# A nanobody against a bacterial ABM domain-containing protein

An arginine on a helix of the target, a bacterial ABM domain-containing protein, stands out at this site: the starting nanobody meets it with a salt bridge, a hydrogen bond and an aromatic ring at once. All structures and binding outcomes here are predictions, with no affinity measurements behind them.

Target sequence: MSGQQVTVTARLKVKQGLEDRLREEFEPVIALTRSEDGCINYDLHQSIEDPSLFLLHENWASQAILDLHLQQPYIRALGAKAEEFLVEPPEVKLWQQIVNN

Starting nanobody: QVQLVETGGGLVQPGGSLKLSCAASGSIDSNFIMGWYRQAPGKQRELVATMSSGGVIYSEDSVKGRFTISRDNAKNTVYLQMNSLKPEDTAVYYCNAFNRLSFEPEYWGQGTQVTVSS

Computed backbone of the complex, before any changes:
């Protein structure tokens, strides 16, 4: 797999009272995702100021590896349930690290 | 605003081949992953194969080596070449398209029946 490393941020706004539901849904997904070849990190964060706001911070070895990840059945299953516990679709952004020596 | 239309299903003997086609009418951009799912009577719908616009393929182990997914981005069309068909492949095959960044919008076709029987 060739290509430049890709950073992903996903902002997730949870419906009031369903914060634990989001944590439960992501627990197995985090474990599976971290075991995928080319997953550098996959970290879920909760906002200190707004408990209903979460951030996924991820790094992948290449765009192609990220695309493979996004096709995994368990990722697709999570996406299919998202509107049950999210206020709105995830805000997903892709980044390339600016390397400074 | 996107409709997916499957063609190519039918009745075939074991060991035979079929090629499914799914054309999208409407706007599909490079963020859409397209592919195929199937559902046998009394069973849950299961993934068969998907392909990103960049050509990255995911396919289920049970069909690897027998089924080949391909995609024509200019025509917003995805194909499934099914070889060495077995009775266990009998199912309704559904075309799917979803946006890889948000998983919405997601589109499904109406399905096409594939029956593998003597």
């Amino acid at each position: 797999m060739s290509g430049q490393q890709v950073t992903v941020t996903a902002r997730l706004k949870v419906k009031q009272g369903l914060e634990d539901r989001l944590r439960e849904e992501f627990e197995p997904v985090i474990a599976l995702t971290r075991s995928e070849d080319g997953c550098i990190n996959y970290d879920l964060h909760q906002s200190i100021e707004d408990p209903s706001l979460f951030l996924l911070h991820e790094n992948w070895a290449s765009q192609a590896i990220l695309d493979l990840h996004l096709q995994q059945p368990y990722i697709r299953a999570l996406g299919a349930k998202a509107e049950e516990f999210l206020v709105e679709p995830p805000e997903v952004k892709l980044w390339q690290q600016i390397v400074n020596n | 605003q996107v409709q997916l239309v499957e063609t190519g299903g039918g009745l075939v003997q074991p060991g035979g081949s079929l090629k499914l086609s799914c054309a999208a009418s409407g706007s599909i951009d490079s963020n859409f992953i397209m592919g195929w799912y199937r559902q046998a009577p009394g069973k849950q719908r299961e993934l068969v194969a998907t392909m990103s616009s960049g050509g990255v393929i995911y396919s289920e182990d049970s069909v690897k080596g027998r089924f080949t997914i391909s995609r024509d981005n200019a025509k917003n069309t995805v194909y499934l070449q099914m070889n060495s068909l077995k009775p266990e492949d009998t199912a309704v095959y559904y075309c799917n398209a979803f946006n890889r960044l948000s998983f919405e919008p997601e589109y499904w076709g109406q399905g096409t029946q594939v029956t593998v029987s003597s």

Residues are numbered sequentially along each chain, not by an antibody scheme. The arginine is target R76, and its partners are binder E106, Y37, F98 and F103. Nearby, the binder's CDR2 covers a helix bearing target A64, D67, L68 and Q71, while R100 of CDR3 pairs with that aspartate. Each candidate is built on, and compared with, the best design so far, called the template.

## CDR2 and the target helices

The first candidate carries S52V in CDR2 and is predicted to be about as good a binder as the template. Serine rests against target D67, and valine also reaches A64. The pose shifts: binder S53 gains a backbone hydrogen bond to target D67, binder M51 loses its own to target Q71, and binder I33 moves from Q71 to D67. These gains and losses seem to cancel, and serine stays.

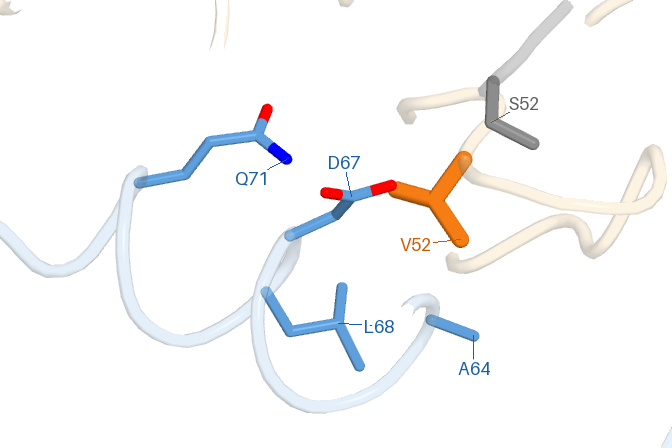
S52V near target A64, D67, L68 and Q71, with the old binder laid onto the new pose, the old side chain in gray, the new one in orange and target residues in blue. The close-ups each come from a single predicted structure, whose polar contacts are dashed; the description keeps to bonds found in a majority of the models.

S52T/Y58Q pushes predicted binding sharply downward. In the template, binder S52 touches target D67, and the Y58 ring lies across target L68, Q71, Q72 and P73. The candidate cannot be placed reliably on the target. Trading that ring for a flexible amide may cost packing, but either change could be responsible, and neither is kept.

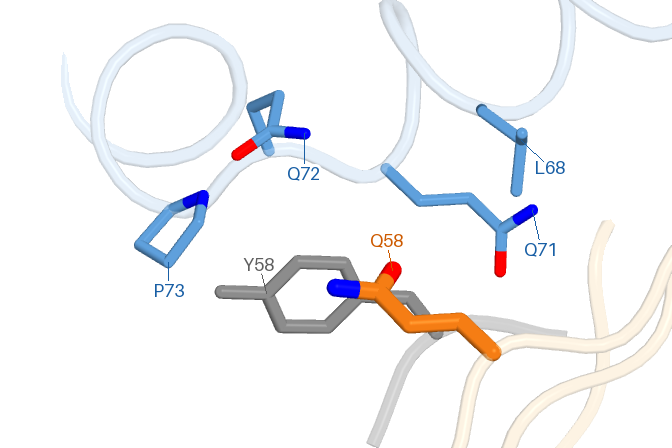
Y58Q with target L68, Q71, Q72 and P73.

The effect of F98M, in CDR3, on modelled binding is roughly neutral. Methionine leans on target R76 as phenylalanine does, suggesting that a sizeable nonpolar side chain can serve here without a ring. The template keeps F98.

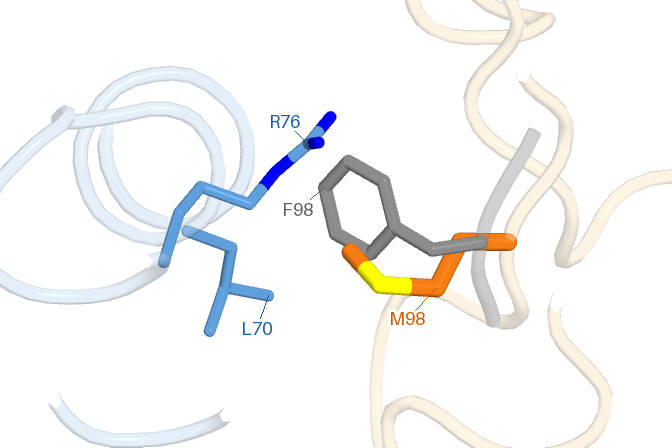
F98M beside target L70 and R76.

The Y58L/E104H candidate is predicted to bind the target better than the template does. Leucine retains the contacts with target L68, Q71 and Q72 and gives up P73. Binder position 104 remains peripheral, grazing target P89 as glutamate and G79 as histidine. Leucine may fit the helix more neatly, or it may help to remove a negative charge near target E83 and E88. The changes cannot be separated, and both enter the template.

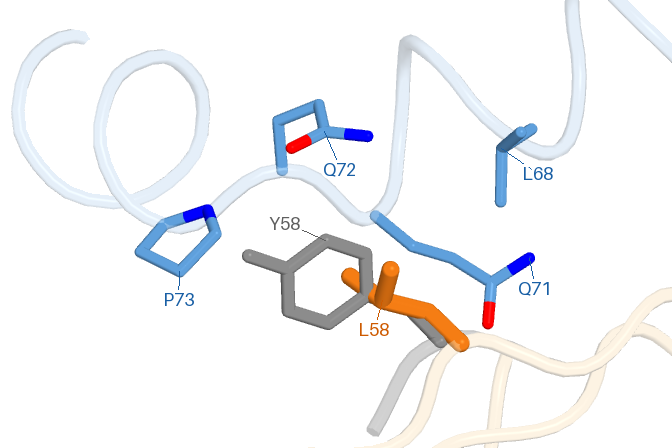
Y58L against target L68, Q71, Q72 and P73.

## The surface from target D67 to V92

Basically, S52A/F98E/F103S sends computed binding steeply downward, and the template is unchanged. The replaced serine lies against target D67, and the phenylalanines lie around target I75 and R76. No dependable pose emerges for the candidate. Stripping both rings from CDR3 plausibly removes much of its nonpolar contact surface, although no single change can be blamed.

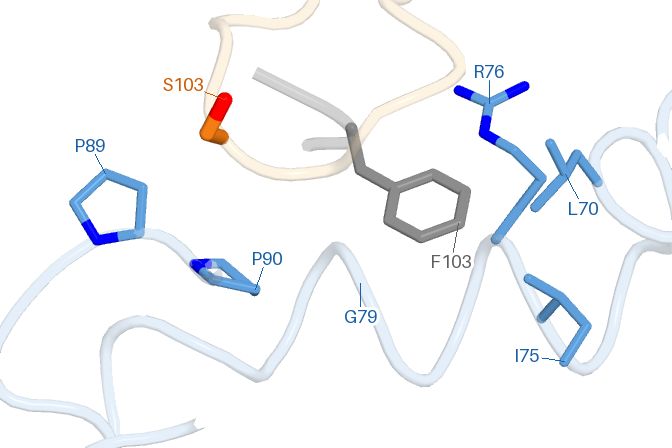
F103S, with the candidate laid onto the earlier design's pose, among target L70, I75, R76, G79, P89 and P90.

The effect of R100K on predicted binding is favorable. Like arginine, lysine forms a salt bridge with target D67 and lies along L70, and binder S52 now gains a hydrogen bond to the same aspartate. The smaller charged group of lysine may leave room for serine to share the carboxylate. K100 is carried forward.

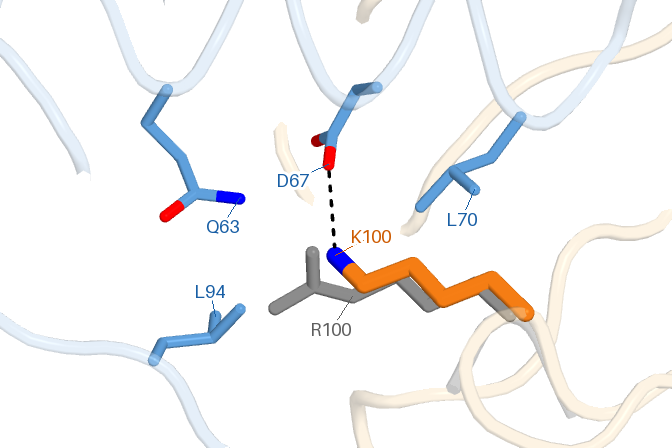
R100K with target Q63, D67, L70 and L94.

The F103D candidate is modelled as a worse binder than the template. Aspartate exchanges the ring's packing against target I75 and G79 for a salt bridge with R76, while binder L58 adds a backbone hydrogen bond to target Q71. The new ion pair probably does not repay the lost nonpolar contact and the cost of drawing a carboxylate out of water. F103 stays.

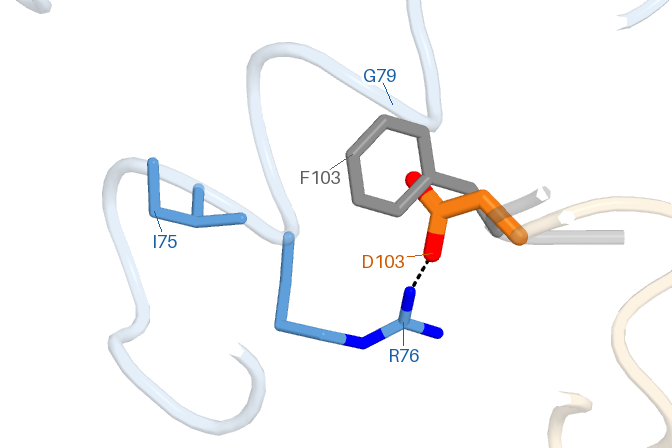
F103D next to target I75, R76 and G79.

L101G drives expected binding far downward and is dropped. Leucine sits against target V92, whereas glycine only brushes P89. Binder K100 also loses its salt bridge to target D67, and binder F103 moves from target I75 to E83 and L86. A new hydrogen bond from binder N96 to target R76 does not compensate. Glycine both removes a side chain and frees the backbone, so it likely lets CDR3 settle into a less useful shape.

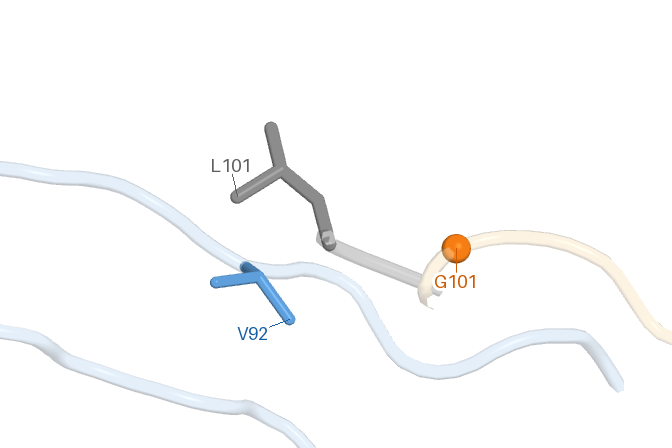
L101G beside target V92.

The predicted effect of S52F/I57F on binding is severely detrimental. Binder S52 hydrogen-bonds to target D67 in the template, while I57 only skims target L68 and Q71. With phenylalanine at both positions, the binder's placement becomes uncertain. A ring at 52 cannot make the serine's side-chain bond and may crowd the helix, but I57F could also contribute. Both are discarded.

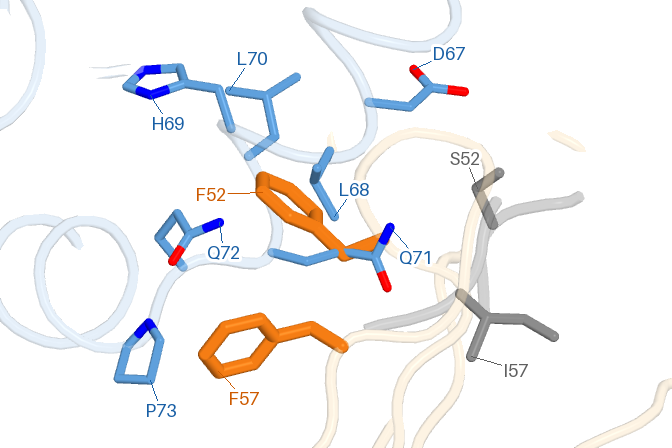
S52F/I57F, with the candidate laid onto the earlier design's pose, along target D67 through P73.

The V56P/S102Q candidate is predicted to be a much worse binder than the template. Binder V56 nestles against target A64, D67 and L68 and makes a backbone hydrogen bond to Q71; proline holds no lasting contact. Binder M51 and S52 also lose their hydrogen bonds to the target, and new contacts from binder I57, N96 and F98 do not make up the difference. Position 102 stays at the fringe, near target P90. Proline, which lacks a backbone NH and restricts loop shape, is the likelier cause, though it is not tested alone. Neither change is kept.

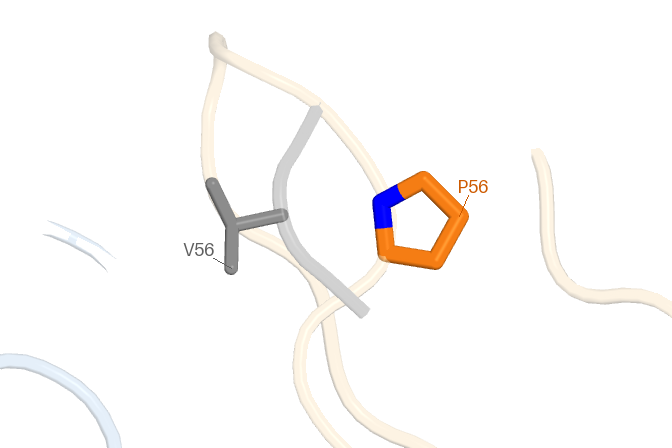
V56P, with the old binder laid onto the new pose and no target residue close enough to be drawn.

## Target R76 and the loop around P89

H104F pushes modelled binding upward. Histidine hardly reaches target G79, but phenylalanine settles against A82, E83, E88, P89 and P90, where a target helix meets a loop. Binder N96 gains a hydrogen bond to target R76, and the backbone of binder L101 pairs with that of target V92. The alanine and prolines offer a nonpolar surface suited to a hydrophobic ring, and filling it may steady the rest of CDR3. F104 joins the template.

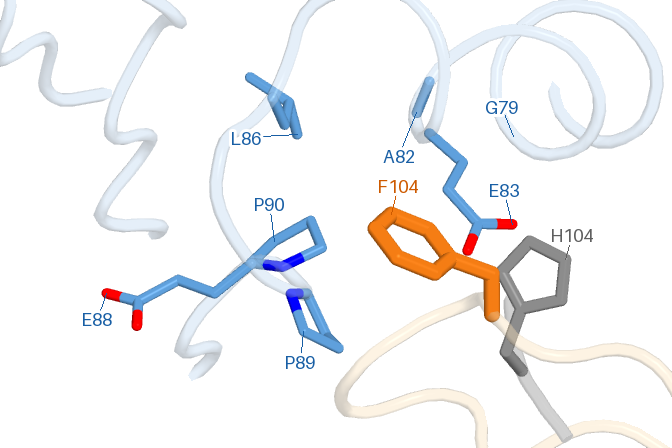
H104F among target G79, A82, E83, L86, E88, P89 and P90.

The effect of N96H/S102N on computed binding is detrimental. Histidine loses the asparagine's hydrogen bond to target R76, and binder position 102 gives up its faint contact with target P89 and P90. Binder Y37 also loses its bond to R76, while binder L101 and F103 no longer pack against target V92 and L70, respectively. Added contacts at binder L47 and L58 do not offset this. The bulkier histidine may disturb the groups around the arginine, but its share is unknown, and the template stands.

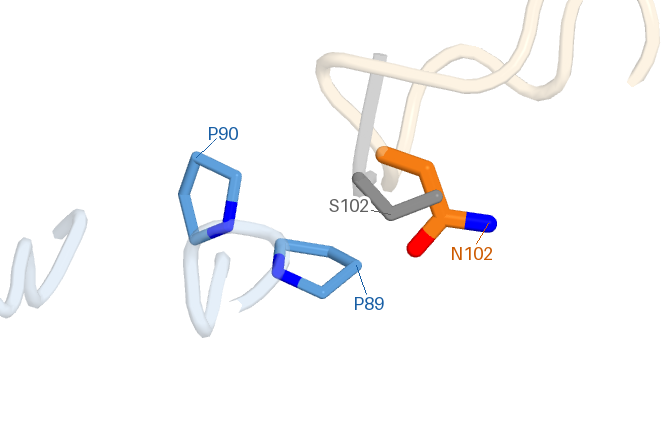
S102N near target P89 and P90.

The F32L/V56T/E106D candidate is expected to bind about as well as the template. Binder position 32 has no stable target contact in either form. Threonine keeps valine's contacts with target D67, L68 and Q71 but not A64, and the shorter aspartate still forms the salt bridge with target R76. Binder L47 and L58 gain contacts, while Y37, N96 and L101 lose hydrogen bonds. The exchange appears even, and the candidate is not adopted.

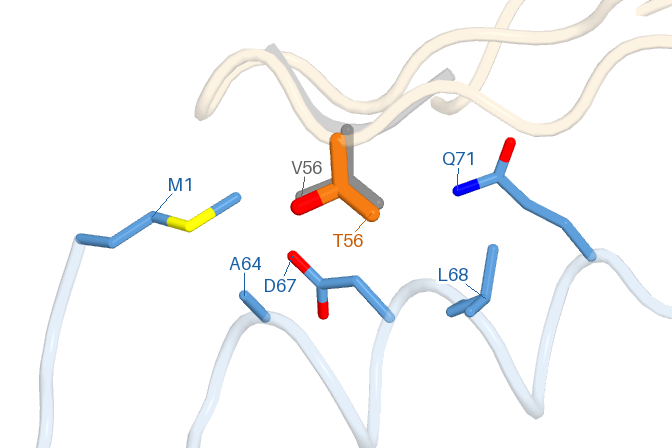
V56T with target A64, D67, L68 and Q71.

E106L pushes predicted binding a long way downward. Glutamate pairs with target R76, whereas leucine only rests against A80, and binder F103 slides from target L70 toward G79 and P90. This single change suggests that the arginine needs a polar partner here, for which a little nonpolar packing is no substitute. The template retains E106.

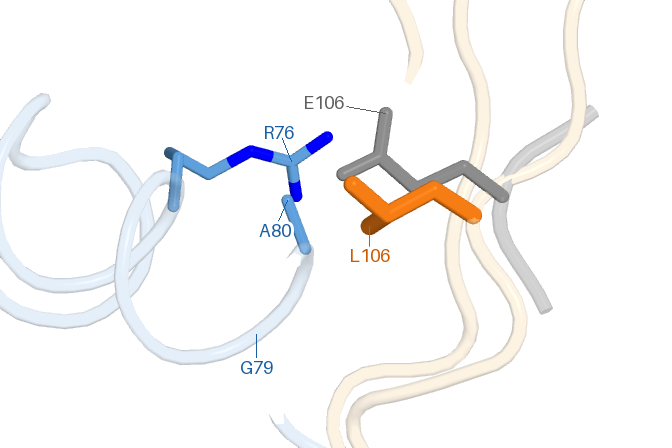
E106L near target R76, G79 and A80.

F103L has an essentially neutral effect on modelled binding. Phenylalanine fits against target L70, I75 and V92, while leucine makes only glancing contact with L70, R76 and P90. The contacts do not explain why looser packing costs so little, but the ring appears dispensable. The template is unchanged.

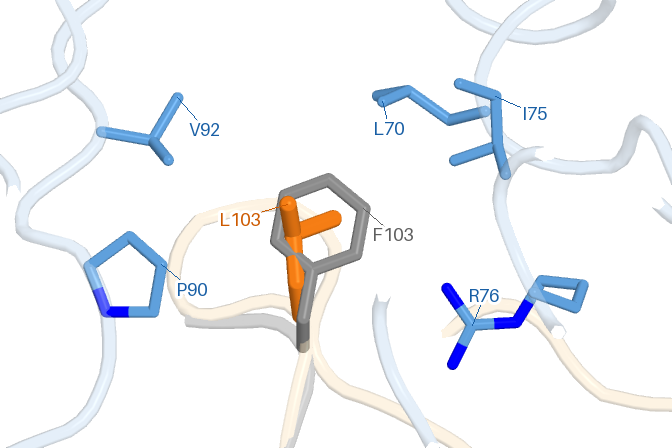
F103L among target L70, I75, R76, P90 and V92.

## Target Q71 and the CDR3 flank

The I33R candidate, changed in CDR1, is predicted to be a far worse binder than the template. Isoleucine lies against target Q71, and with arginine no trustworthy pose is found. A long, charged side chain may be hard to accommodate beside the CDR2 hydrogen bonds to that glutamine. I33 stays.

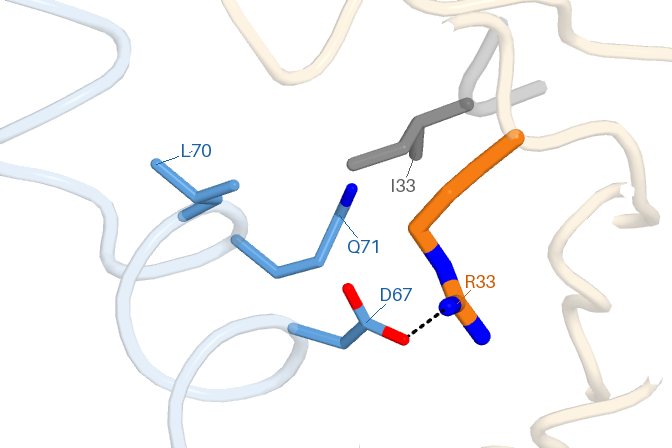
I33R with target D67, L70 and Q71.

V56T/F103I/E106D moves predicted binding upward. Binder T56 again holds target D67, L68 and Q71, and D106 keeps the salt bridge to target R76. Isoleucine leaves target L70 and I75, lies against P90 and V92, and makes a backbone hydrogen bond to R76. Binder L58 and F98 gain contacts, while Y37, M51 and N96 lose hydrogen bonds. Since V56T and E106D are neutral in the earlier combination with F32L, F103I is the likeliest contributor, perhaps because its branched shape suits the start of the target strand. It is not tested alone, however, and all three changes enter the template together.

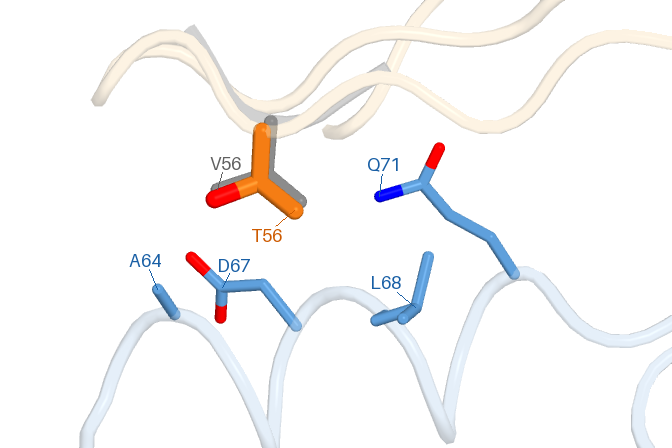
V56T against target A64, D67, L68 and Q71.

The computed effect of the reversal T56V is about neutral. Valine regains target A64 and keeps the packing with D67 and L68 and the backbone hydrogen bond to Q71. The two residues are similar in shape, which seems to matter more than the hydroxyl. T56 remains.

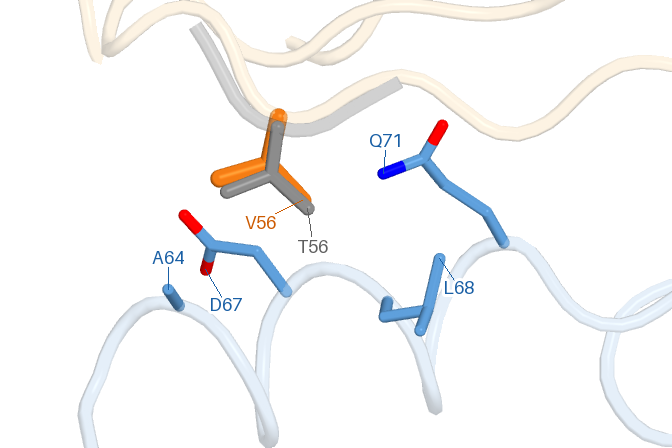
T56V beside target A64, D67, L68 and Q71.

The F104Y/D106S candidate is predicted to be about as good a binder as the template. Tyrosine keeps most of the ring's packing, losing target G79 but adding a hydrogen bond to the backbone of target E88. Serine replaces the salt bridge to target R76 with a hydrogen bond. Binder M51 and L101 regain contacts, and F98 leaves target L70. A neutral polar partner may be enough for the arginine, or a gain at 104 may mask a loss at 106. Neither change is adopted.

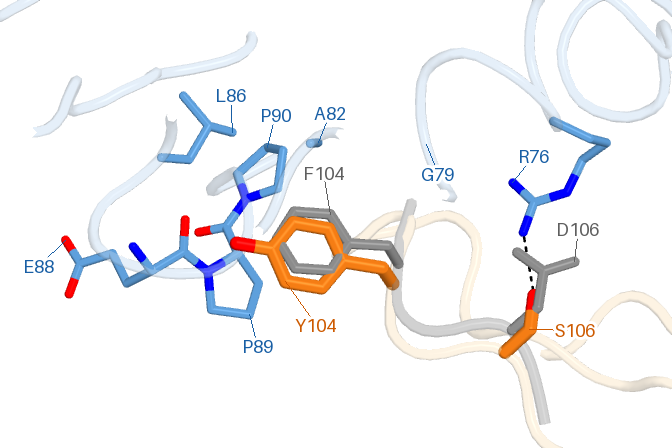
F104Y/D106S with target R76, G79, A82, L86, E88, P89 and P90.

## The whole interface

The best design overall carries V56T/Y58L/R100K/F103I/E104F/E106D relative to the start. It is predicted to bind far better than the starting nanobody, and its interface is modelled with confidence.

Final sequence: QVQLVETGGGLVQPGGSLKLSCAASGSIDSNFIMGWYRQAPGKQRELVATMSSGGTILSEDSVKGRFTISRDNAKNTVYLQMNSLKPEDTAVYYCNAFNKLSIFPDYWGQGTQVTVSS

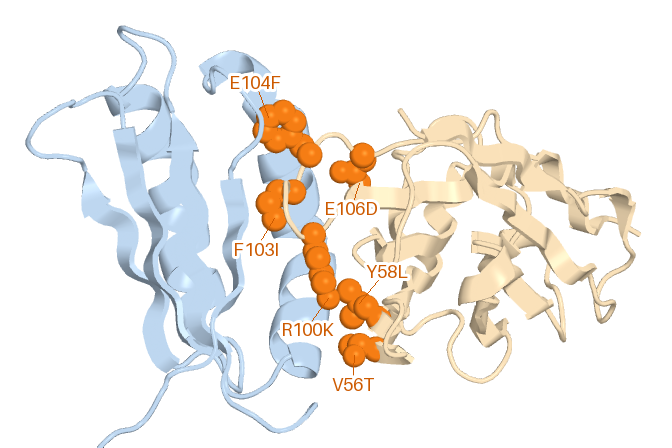
The whole final complex, with the target in pale blue, the binder in pale orange and the side chains that differ from the start as orange spheres.

Along the target helix bearing D67 and Q71, the predictions favor compact binder side chains: isoleucine at 33, a hydrogen-bonding threonine at 50, threonine or valine at 56, and leucine at 58, although the leucine's benefit is not isolated. Target D67 is best served by lysine at binder 100 with serine at 52.

Around target R76, they favor a polar partner at binder 106, with glutamate and aspartate best supported, and a nonpolar neighbor such as phenylalanine or methionine at 98. Toward target A82, P89, P90 and V92, they favor a hydrophobic stretch of CDR3, with leucine at 101, a nonpolar residue such as isoleucine at 103, and phenylalanine or possibly tyrosine at 104.

The predictions argue against arginine at binder 33, glycine at 101, aspartate at 103 and leucine at 106. On the weaker evidence of combined changes, they also discourage a large ring at 52, proline at 56, glutamine at 58, histidine at 96, and making both 98 and 103 polar.